The target is a rhodanese domain-containing protein from Burkholderiaceae.

Target sequence: MSTLDQLYAKADERRAQGALNYAGALLPVEAFELLQLDPSARLVDVRTRAELDWIGRPLVGDGQYLHLEWTRYPGGVPNAEFVNELKAALPAADTPILFLCRSAARSKLAAVASAQAGYTKAFDLLEGFEGTKDAEGHRKTVDGWCFRKLPWIGA

Starting binder sequence: MLSGREILRLALRDLRESALELRRDLLRRIRRAAERGDPRERRRLMRFMDENFAGKAREYFKGDPEALRIAEEIEREYEELRRRYG

A model of the two together, with the target as the first chain:
Amino acid sequence: MSTLDQLYAKADERRAQGALNYAGALLPVEAFELLQLDPSARLVDVRTRAELDWIGRPLVGDGQYLHLEWTRYPGGVPNAEFVNELKAALPAADTPILFLCRSAARSKLAAVASAQAGYTKAFDLLEGFEGTKDAEGHRKTVDGWCFRKLPWIGA
Amino acid sequence: MLSGREILRLALRDLRESALELRRDLLRRIRRAAERGDPRERRRLMRFMDENFAGKAREYFKGDPEALRIAEEIEREYEELRRRYG
């Protein structure tokens, strides 16, 4: 079994263990490795524009990054066009998609919505970009893409 | 297993926390730029605050009175800096 096959199997194992309504979930290092091994895979960052402009973003392979807000700013209103915009950007329903947000709450909603729309490989990227707070209230110090030292750029 | 309702609550809470953290950090950096006499950086950061946050607390934190009070205090402090430094 190839390394790529092992990564997809791990995502499916988490789907089964969690009874997820989407294709599975991957930890940040696993998701980055999948993106490196599968050029068809995409990271869909569902954070707000303000979060991107202030915090920064992950760096992945050429053409593998997509920003599509799950929630609009201001007011936290759901992006009613999310699924339509996703289909326009990624028309193949078997595109492997890793949904990323700050700490993996919004990304679960995006993964569910995408699976309901017919995407067969919608995955949650666990821990998110910044992860959870430490005892001093700082992020990027416990878990998440940045803590795991994966490539990213500040704002 | 988290229910759909629980995931929605966590996502909204996370978004609100993100907005408050950004507002606090931005205010702190505006104050620092003003105090050290760096008007180029101060104006850049004030522009970011104006475009994304200033005057929008009621809209962003509707239904969360504690978050709204914190955000309105940050806006008041920002307005004081804006009056003082332009």
């Amino acid at each position: 079994m190839s390394t790529l096959d092992q990564l997809y199997a791990k995502a499916d194992e988490r789907r089964a263990q969690g009874a997820l309504n989407y294709a599975g979930a991957l930890l940040p290092v696993e998701a980055f490795e999948l993106l490196q091994l599968d050029p068809s895979a995409r990271l869909v960052d569902v954070r707000t524009r303000a979060e991107l402009d202030w915090i920064g973003r992950p760096l992945v392979g050429d053409g593998q990054y997509l920003h599509l807000e799950w929630t609009r700013y201001p007011g936290g209103v759901p992006n009613a066009e999310f699924v339509n915009e996703l289909k326009a950007a990624l028309p193949a329903a078997d595109t492997p998609i890793l949904f990323l947000c700050r700490s993996a709450a919004r990304s679960k909603l995006a993964a569910v919505a995408s699976a309901q729309a017919g995407y067969t490989k919608a995955f949650d990227l666990l821990e998110g970009f910044e992860g959870t707070k430490d005892a001093e209230g700082h992020r990027k110090t416990v878990d998440g893409w940045c803590f795991r030292k994966l490539p990213w750029i500040g704002a | 297993m988290l229910s759909g309702r629980e995931i929605l609550r966590l996502a909204l809470r996370d978004l609100r926390e993100s907005a408050l953290e950004l507002r606090r950090d931005l205010l702190r950096r505006i104050r620092r730029a003003a105090e050290r006499g760096d008007p180029r950086e101060r104006r850049r950061l004030m522009r970011f605050m104006d475009e994304n946050f200033a005057g929008k607390a009621r809209e962003y934190f509707k239904g969360d009175p504690e978050a709204l009070r914190i955000a309105e205090e940050i806006e008041r402090e920002y307005e004081e800096l804006r009056r003082r430094y332009g």

All structures and effects on binding described here come from computational prediction, not from laboratory measurement.

## Design 1

Problem: The starting binder is the first reference, the best design so far, to which changes are applied. What happens with L22T and R29A in its first helix and F53A in its second?

Solution: The design is predicted to bind far more weakly, and the model cannot place it reliably. In the reference, L22 rests against target E51, W54 and I55, R29 against target W54, and F53 against target Y73. All three replacements are smaller, so lost packing is a plausible cause, though no single change can be blamed.

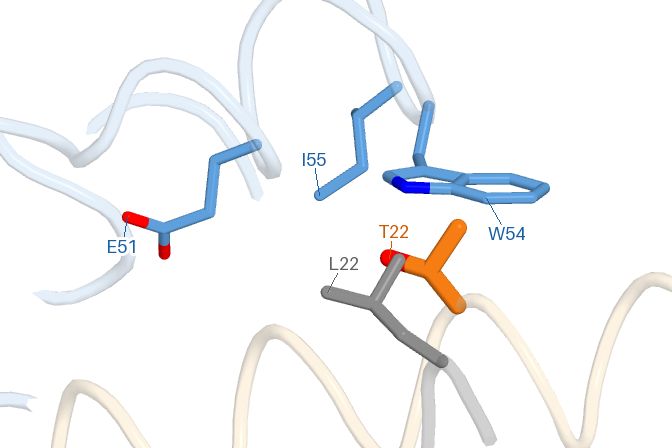
L22T beside target E51, W54 and I55, with the old side chain gray, the new one orange and target residues blue. These views use one predicted model apiece and draw its polar contacts as dashes; some don't hold up in repeat predictions, and the text doesn't count them.

## Design 2

Problem: How does the binder fare with M1E at its N-terminus and D14E in helix 1?

Solution: The modelled interaction gets much weaker, with no dependable bound arrangement. M1 only grazes target G18, whereas D14 forms salt bridges with target R102 and R106 and a hydrogen bond to target S103. Glutamate keeps the charge but reaches farther, which may spoil that geometry. An effect of M1E cannot be excluded.

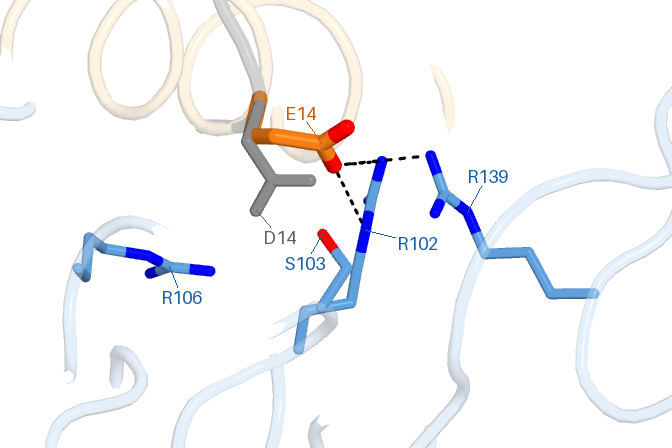
D14E with target R102, S103, R106 and R139.

## Design 3

Problem: What follows from L15M and E21L, both in helix 1?

Solution: This is expected to be a much weaker binder, and its position on the target is uncertain. In the reference, L15 lies against target T71 and R106, while E21 pairs with target R102, K133 and R139. Methionine keeps position 15 hydrophobic, but leucine at 21 cannot form salt bridges, making E21L the likelier culprit.

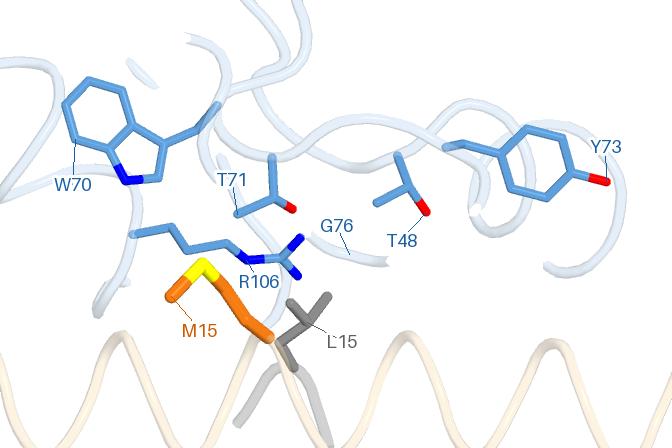
L15M among target T48, W70, T71, Y73, G76 and R106.

## Design 4

Problem: What is the effect of N52G in helix 2 together with E59D in helix 3?

Solution: The design is predicted to bind more weakly. N52 only brushes target A50 and Y73; G52 makes a backbone hydrogen bond to that tyrosine, as does binder F48. However, the shorter D59 loses the contact E59 has with target G75. Salt bridges from binder E17 to target R102 and binder E21 to target R139 also disappear, perhaps outweighing the gains.

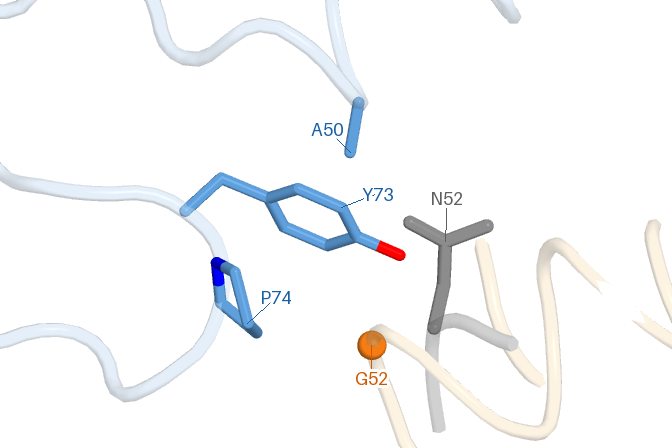
N52G near target A50, Y73 and P74.

## Design 5

Problem: Helix 1 receives L10K, E21D and L22F. How does the prediction respond?

Solution: The modelled interaction becomes far weaker, and no trustworthy pose emerges. L10 has only slight contact with target A105, but lysine would add positive charge near an already basic surface. D21 may be too short for the salt bridges of E21, and F22 too bulky beside target W54 and I55. These possibilities cannot be separated.

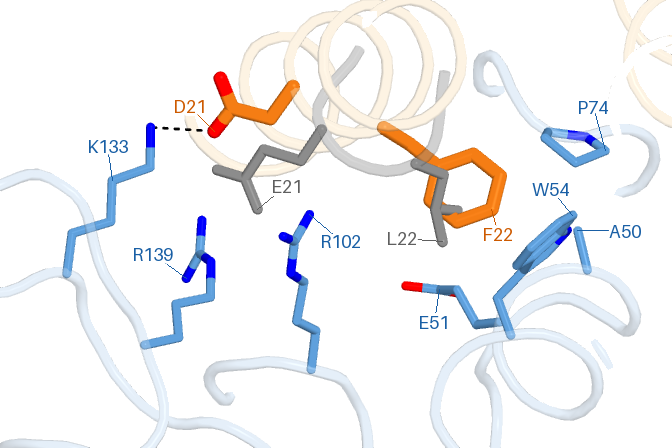
L22F and E21D with target A50, E51, W54, P74, R102, K133 and R139.

## Design 6

Problem: Where do L8M, L10Y and L22G, all in helix 1, leave the binder?

Solution: It is predicted to bind much more weakly, without a reliable placement. In the reference, L8 touches target L109 and L10 skims target A105. Glycine at 22 removes the side chain that meets target E51, W54 and I55, and it tends to destabilize helices. That makes L22G a reasonable but unproven suspect.

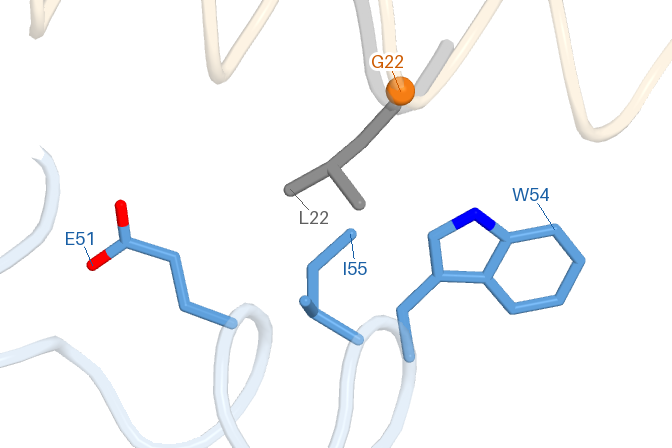
L22G with target E51, W54 and I55, the variant overlaid on the reference pose.

## Design 7

Problem: What results from A11N in helix 1, with L45I and N52A in helix 2?

Solution: A weaker binder is expected. A11 nestles against target A105, R106 and L109, but the larger, polar N11 retains only L109. I45 keeps the contact with target W54, and A52 settles against target Y73. Binder S18 switches its hydrogen bond from target E51 to R102, and binder L8 and L22 lose contact with target L109 and E51, respectively. Despite new contacts to target W54, the pattern suggests that asparagine nudges helix 1 out of place.

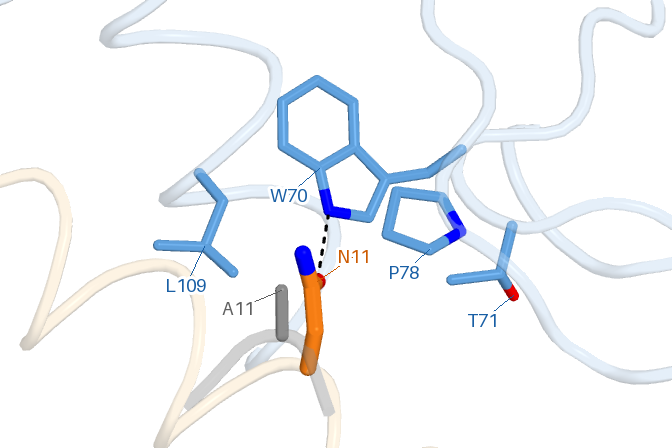
A11N with target W70, T71, P78 and L109, the old binder overlaid on the new pose.

## Design 8

Problem: What do D14S and E21R in helix 1 do to predicted binding?

Solution: The modelled interaction gets far weaker, and the binder has no convincing position. Serine removes the charge that pairs with target R102 and R106. Arginine at 21 puts a positive charge where glutamate meets target R102, K133 and R139. Lost attraction and added repulsion probably both contribute.

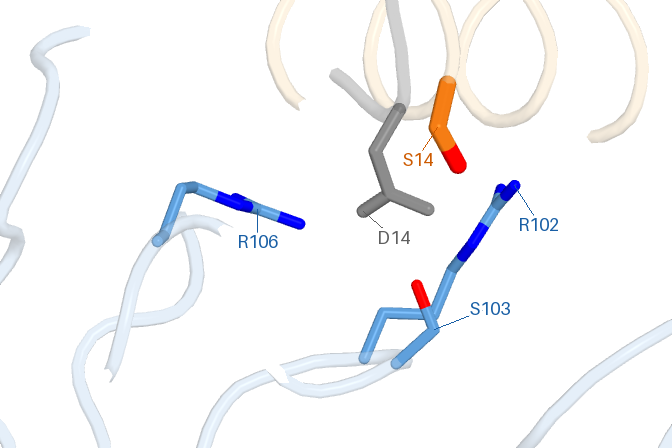
D14S with target R102, S103 and R106, the variant overlaid on the reference pose.

## Design 9

Problem: How does F48K in helix 2, combined with E59Y in helix 3, compare with the reference?

Solution: It is predicted to bind more weakly. F48 leans on target D53 and W54; K48 still touches W54 and hydrogen-bonds to the D53 backbone. Y59 keeps the contact with target G75 and adds P74. Binder D14 gains a salt bridge to target R139, while binder E17 loses one to target R102. The contacts do not clearly explain the decline, though lysine may cover the tryptophan less well than an aromatic ring does.

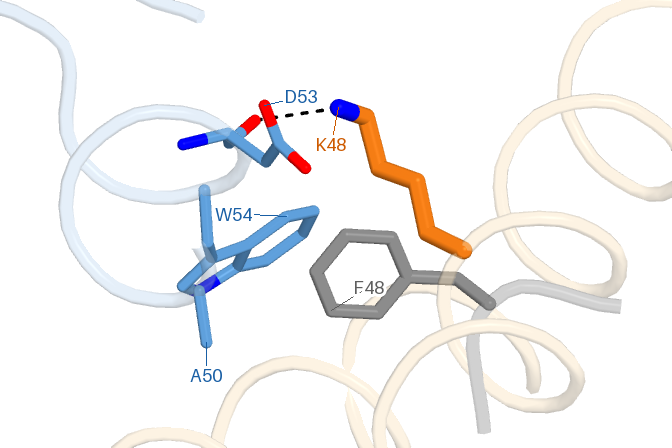
F48K beside target A50, D53 and W54.

## Design 10

Problem: What is the outcome of D25M and R29L in helix 1?

Solution: The design is expected to be a far weaker binder, with its pose left in doubt. Both original residues lie against target W54, and D25 also hydrogen-bonds to it. Neither replacement offers comparable polar interactions, so extra hydrophobicity around this tryptophan seems insufficient to make up for them.

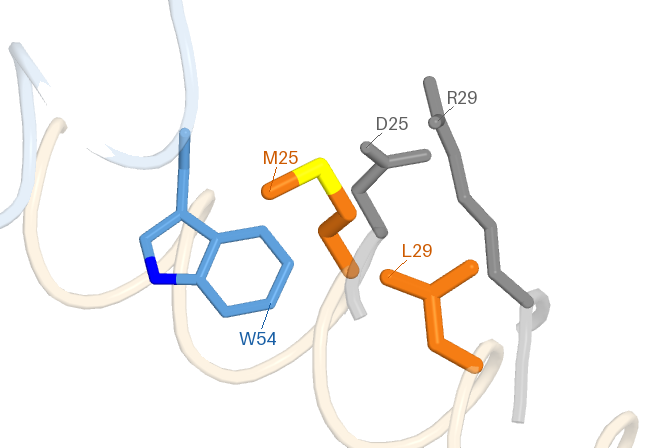
D25M and R29L next to target W54.

## Design 11

Problem: What happens with I7L and L8E near the start of helix 1?

Solution: The modelled interaction gets stronger, and this design becomes the reference. L7 rests on target K108 and L109 as isoleucine does, E8 keeps the contact with L109, and binder L10 now sits firmly against target A105. Leucine favors helices more than isoleucine, and glutamate may suit the basic surroundings, but neither change is tested alone.

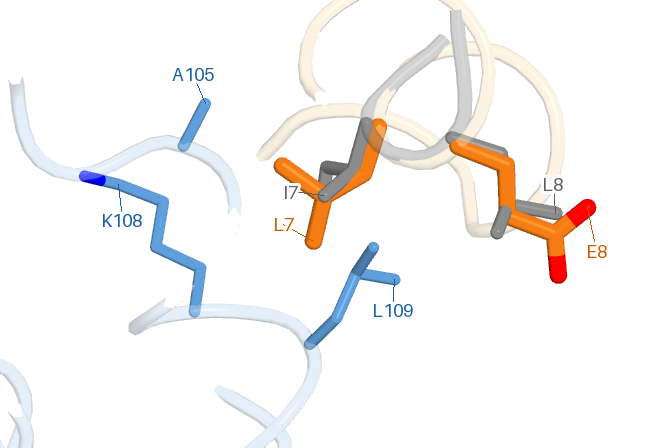
I7L and L8E with target A105, K108 and L109.

## Design 12

Problem: Added to Design 11, what do L22I in helix 1 and L45I and F53Y in helix 2 do?

Solution: The binder is predicted to bind more tightly, so all three carry forward into a new reference. I22 preserves the contacts with target A50, E51, W54 and I55, and I45 stays on W54. Y53 touches target Y73 more lightly than phenylalanine does. Binder D14 and E17 gain salt bridges to target R139 and K133, respectively, and binder L7 reaches target A105. Meanwhile, binder E21 releases target R139 and binder D25 leaves target W54. A small overall repositioning may explain the gain.

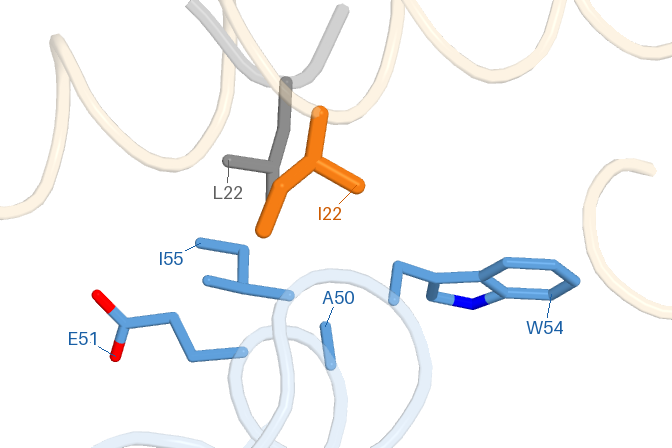
L22I among target A50, E51, W54 and I55.

## Design 13

Problem: How does Design 12 respond to L26R and R29L in helix 1 and R44E in helix 2?

Solution: The modelled interaction gets much weaker. In the reference, all three positions contact target W54, and R29 also hydrogen-bonds to the backbones of target W54 and A155. R26 stays on the tryptophan, but L29 and E44 make no lasting target contact. Binder F48 and N52 also come away from target Y73. Every design lacking R29 has fared poorly, which suggests it matters, although it never changes alone.

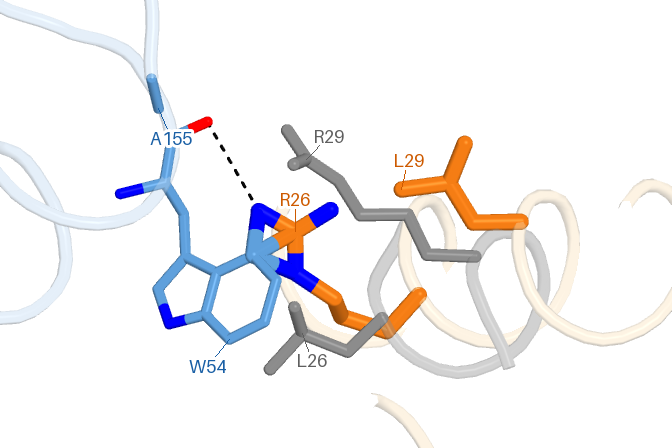
R29L and L26R with target W54 and A155.

## Design 14

Problem: What comes of making L15M and R23A in helix 1 of Design 12?

Solution: This is expected to be a stronger binder, and it becomes the reference. L15 meets target T71 and R106; the flexible M15 keeps R106 and trades T71 for T48, P74 and G76. R23 has no persistent target contact, and A23 only grazes target Y73. Binder L12 now reaches target G76, and binder R16 hydrogen-bonds to the backbone of target G75, although binder Y60 leaves G75. Closer engagement of this loop plausibly helps. Since L15M also appears in Design 3, suspicion there falls further on E21L, though the backgrounds differ.

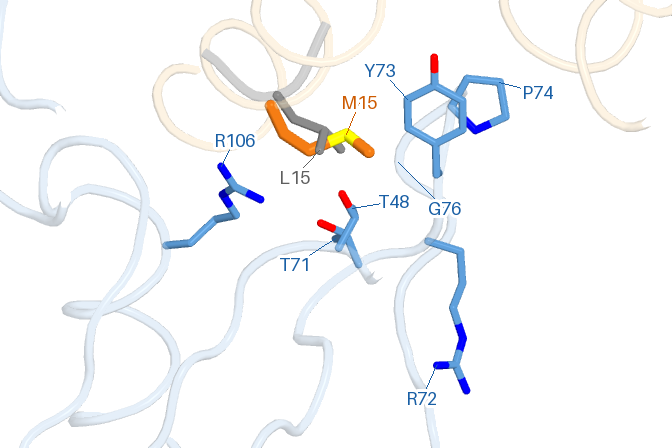
L15M with target T48, T71, R72, Y73, P74, G76 and R106.

## Design 15

Problem: Starting from Design 14, what is the effect of L7E in helix 1 and Y53F in helix 2?

Solution: Predicted binding is essentially unchanged, and the reference stays. E7 gains a salt bridge to target K108 but gives up the leucine's contacts with target A105 and L109. F53 still lies against target Y73 and P74, but lacks the hydrogen bond that Y53 makes to Y73 in this reference. The gains and losses may offset each other.

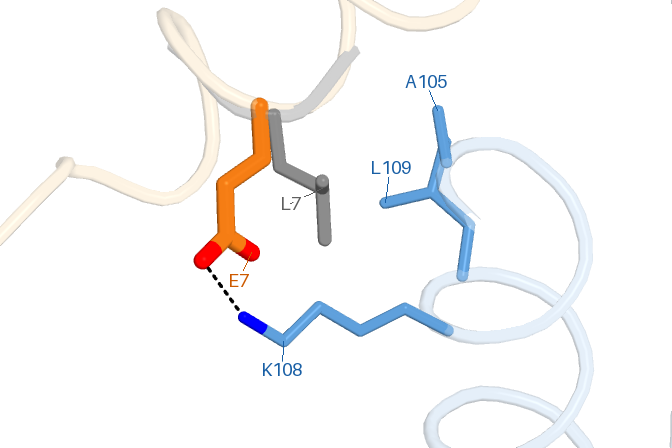
L7E beside target A105, K108 and L109.

## Design 16

Problem: What happens when Design 14 receives Y53T in helix 2 and F61Y in helix 3?

Solution: The modelled interaction stays about as strong, so neither change is kept. T53 loses the tyrosine's hydrogen bond and packing, only brushing target Y73. Y61 keeps contact with target P74 and hydrogen-bonds to its backbone, but loses target G75. Binder M15 also reaches target Y73. Position 53 may tolerate a smaller residue when others cover this loop.

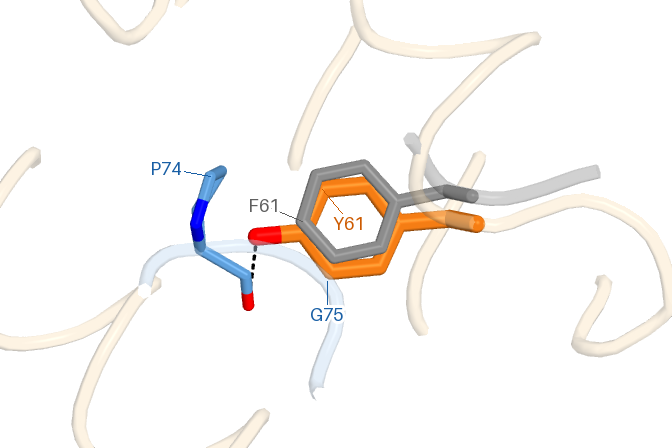
F61Y beside target P74 and G75.

## What the target wants

The best design overall is Design 14, which carries I7L, L8E, L15M, L22I, R23A, L45I and F53Y. It is predicted to bind far more tightly than the starting binder, with a confidently modelled interface.

Final binder sequence: MLSGRELERLALRDMRESALEIARDLLRRIRRAAERGDPRERRRIMRFMDENYAGKAREYFKGDPEALRIAEEIEREYEELRRRYG

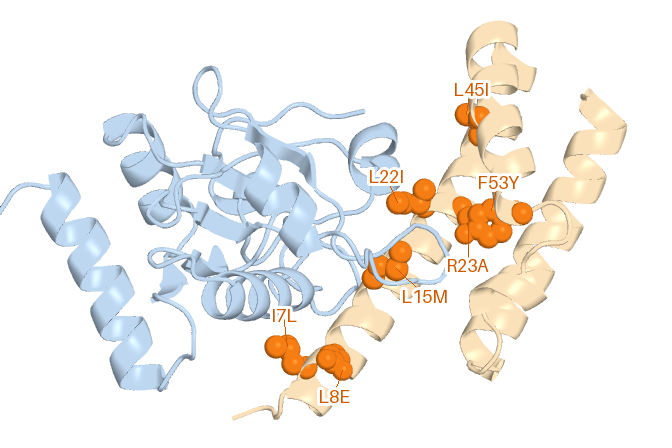
The final complex, with the target pale blue, the binder pale orange and side chains that differ from the start as orange spheres.

The predictions favor acidic residues along helix 1, with binder D14, E17 and E21 facing the basic patch of target R102, R106, K133 and R139. Nearby, they favor a small residue at binder position 11, against target A105 and R106, and a hydrogen bond from binder S18 to target E51.

Around target W54, they favor medium-sized hydrophobic side chains at binder positions 22, 26 and 45, an aromatic ring at 48 and arginine at 29. The target loop from Y73 to G76 is covered by binder M15, R16 and the aromatics at 48, 53, 60 and 61. Binder positions 7, 53 and 61 appear more forgiving.

The changes to avoid are those that alter the charge or length of binder D14 or E21, enlarge A11, remove R29, or make position 22 much smaller or bulkier. Each accompanies weaker predicted binding, though always alongside other changes, so their individual costs remain inferences.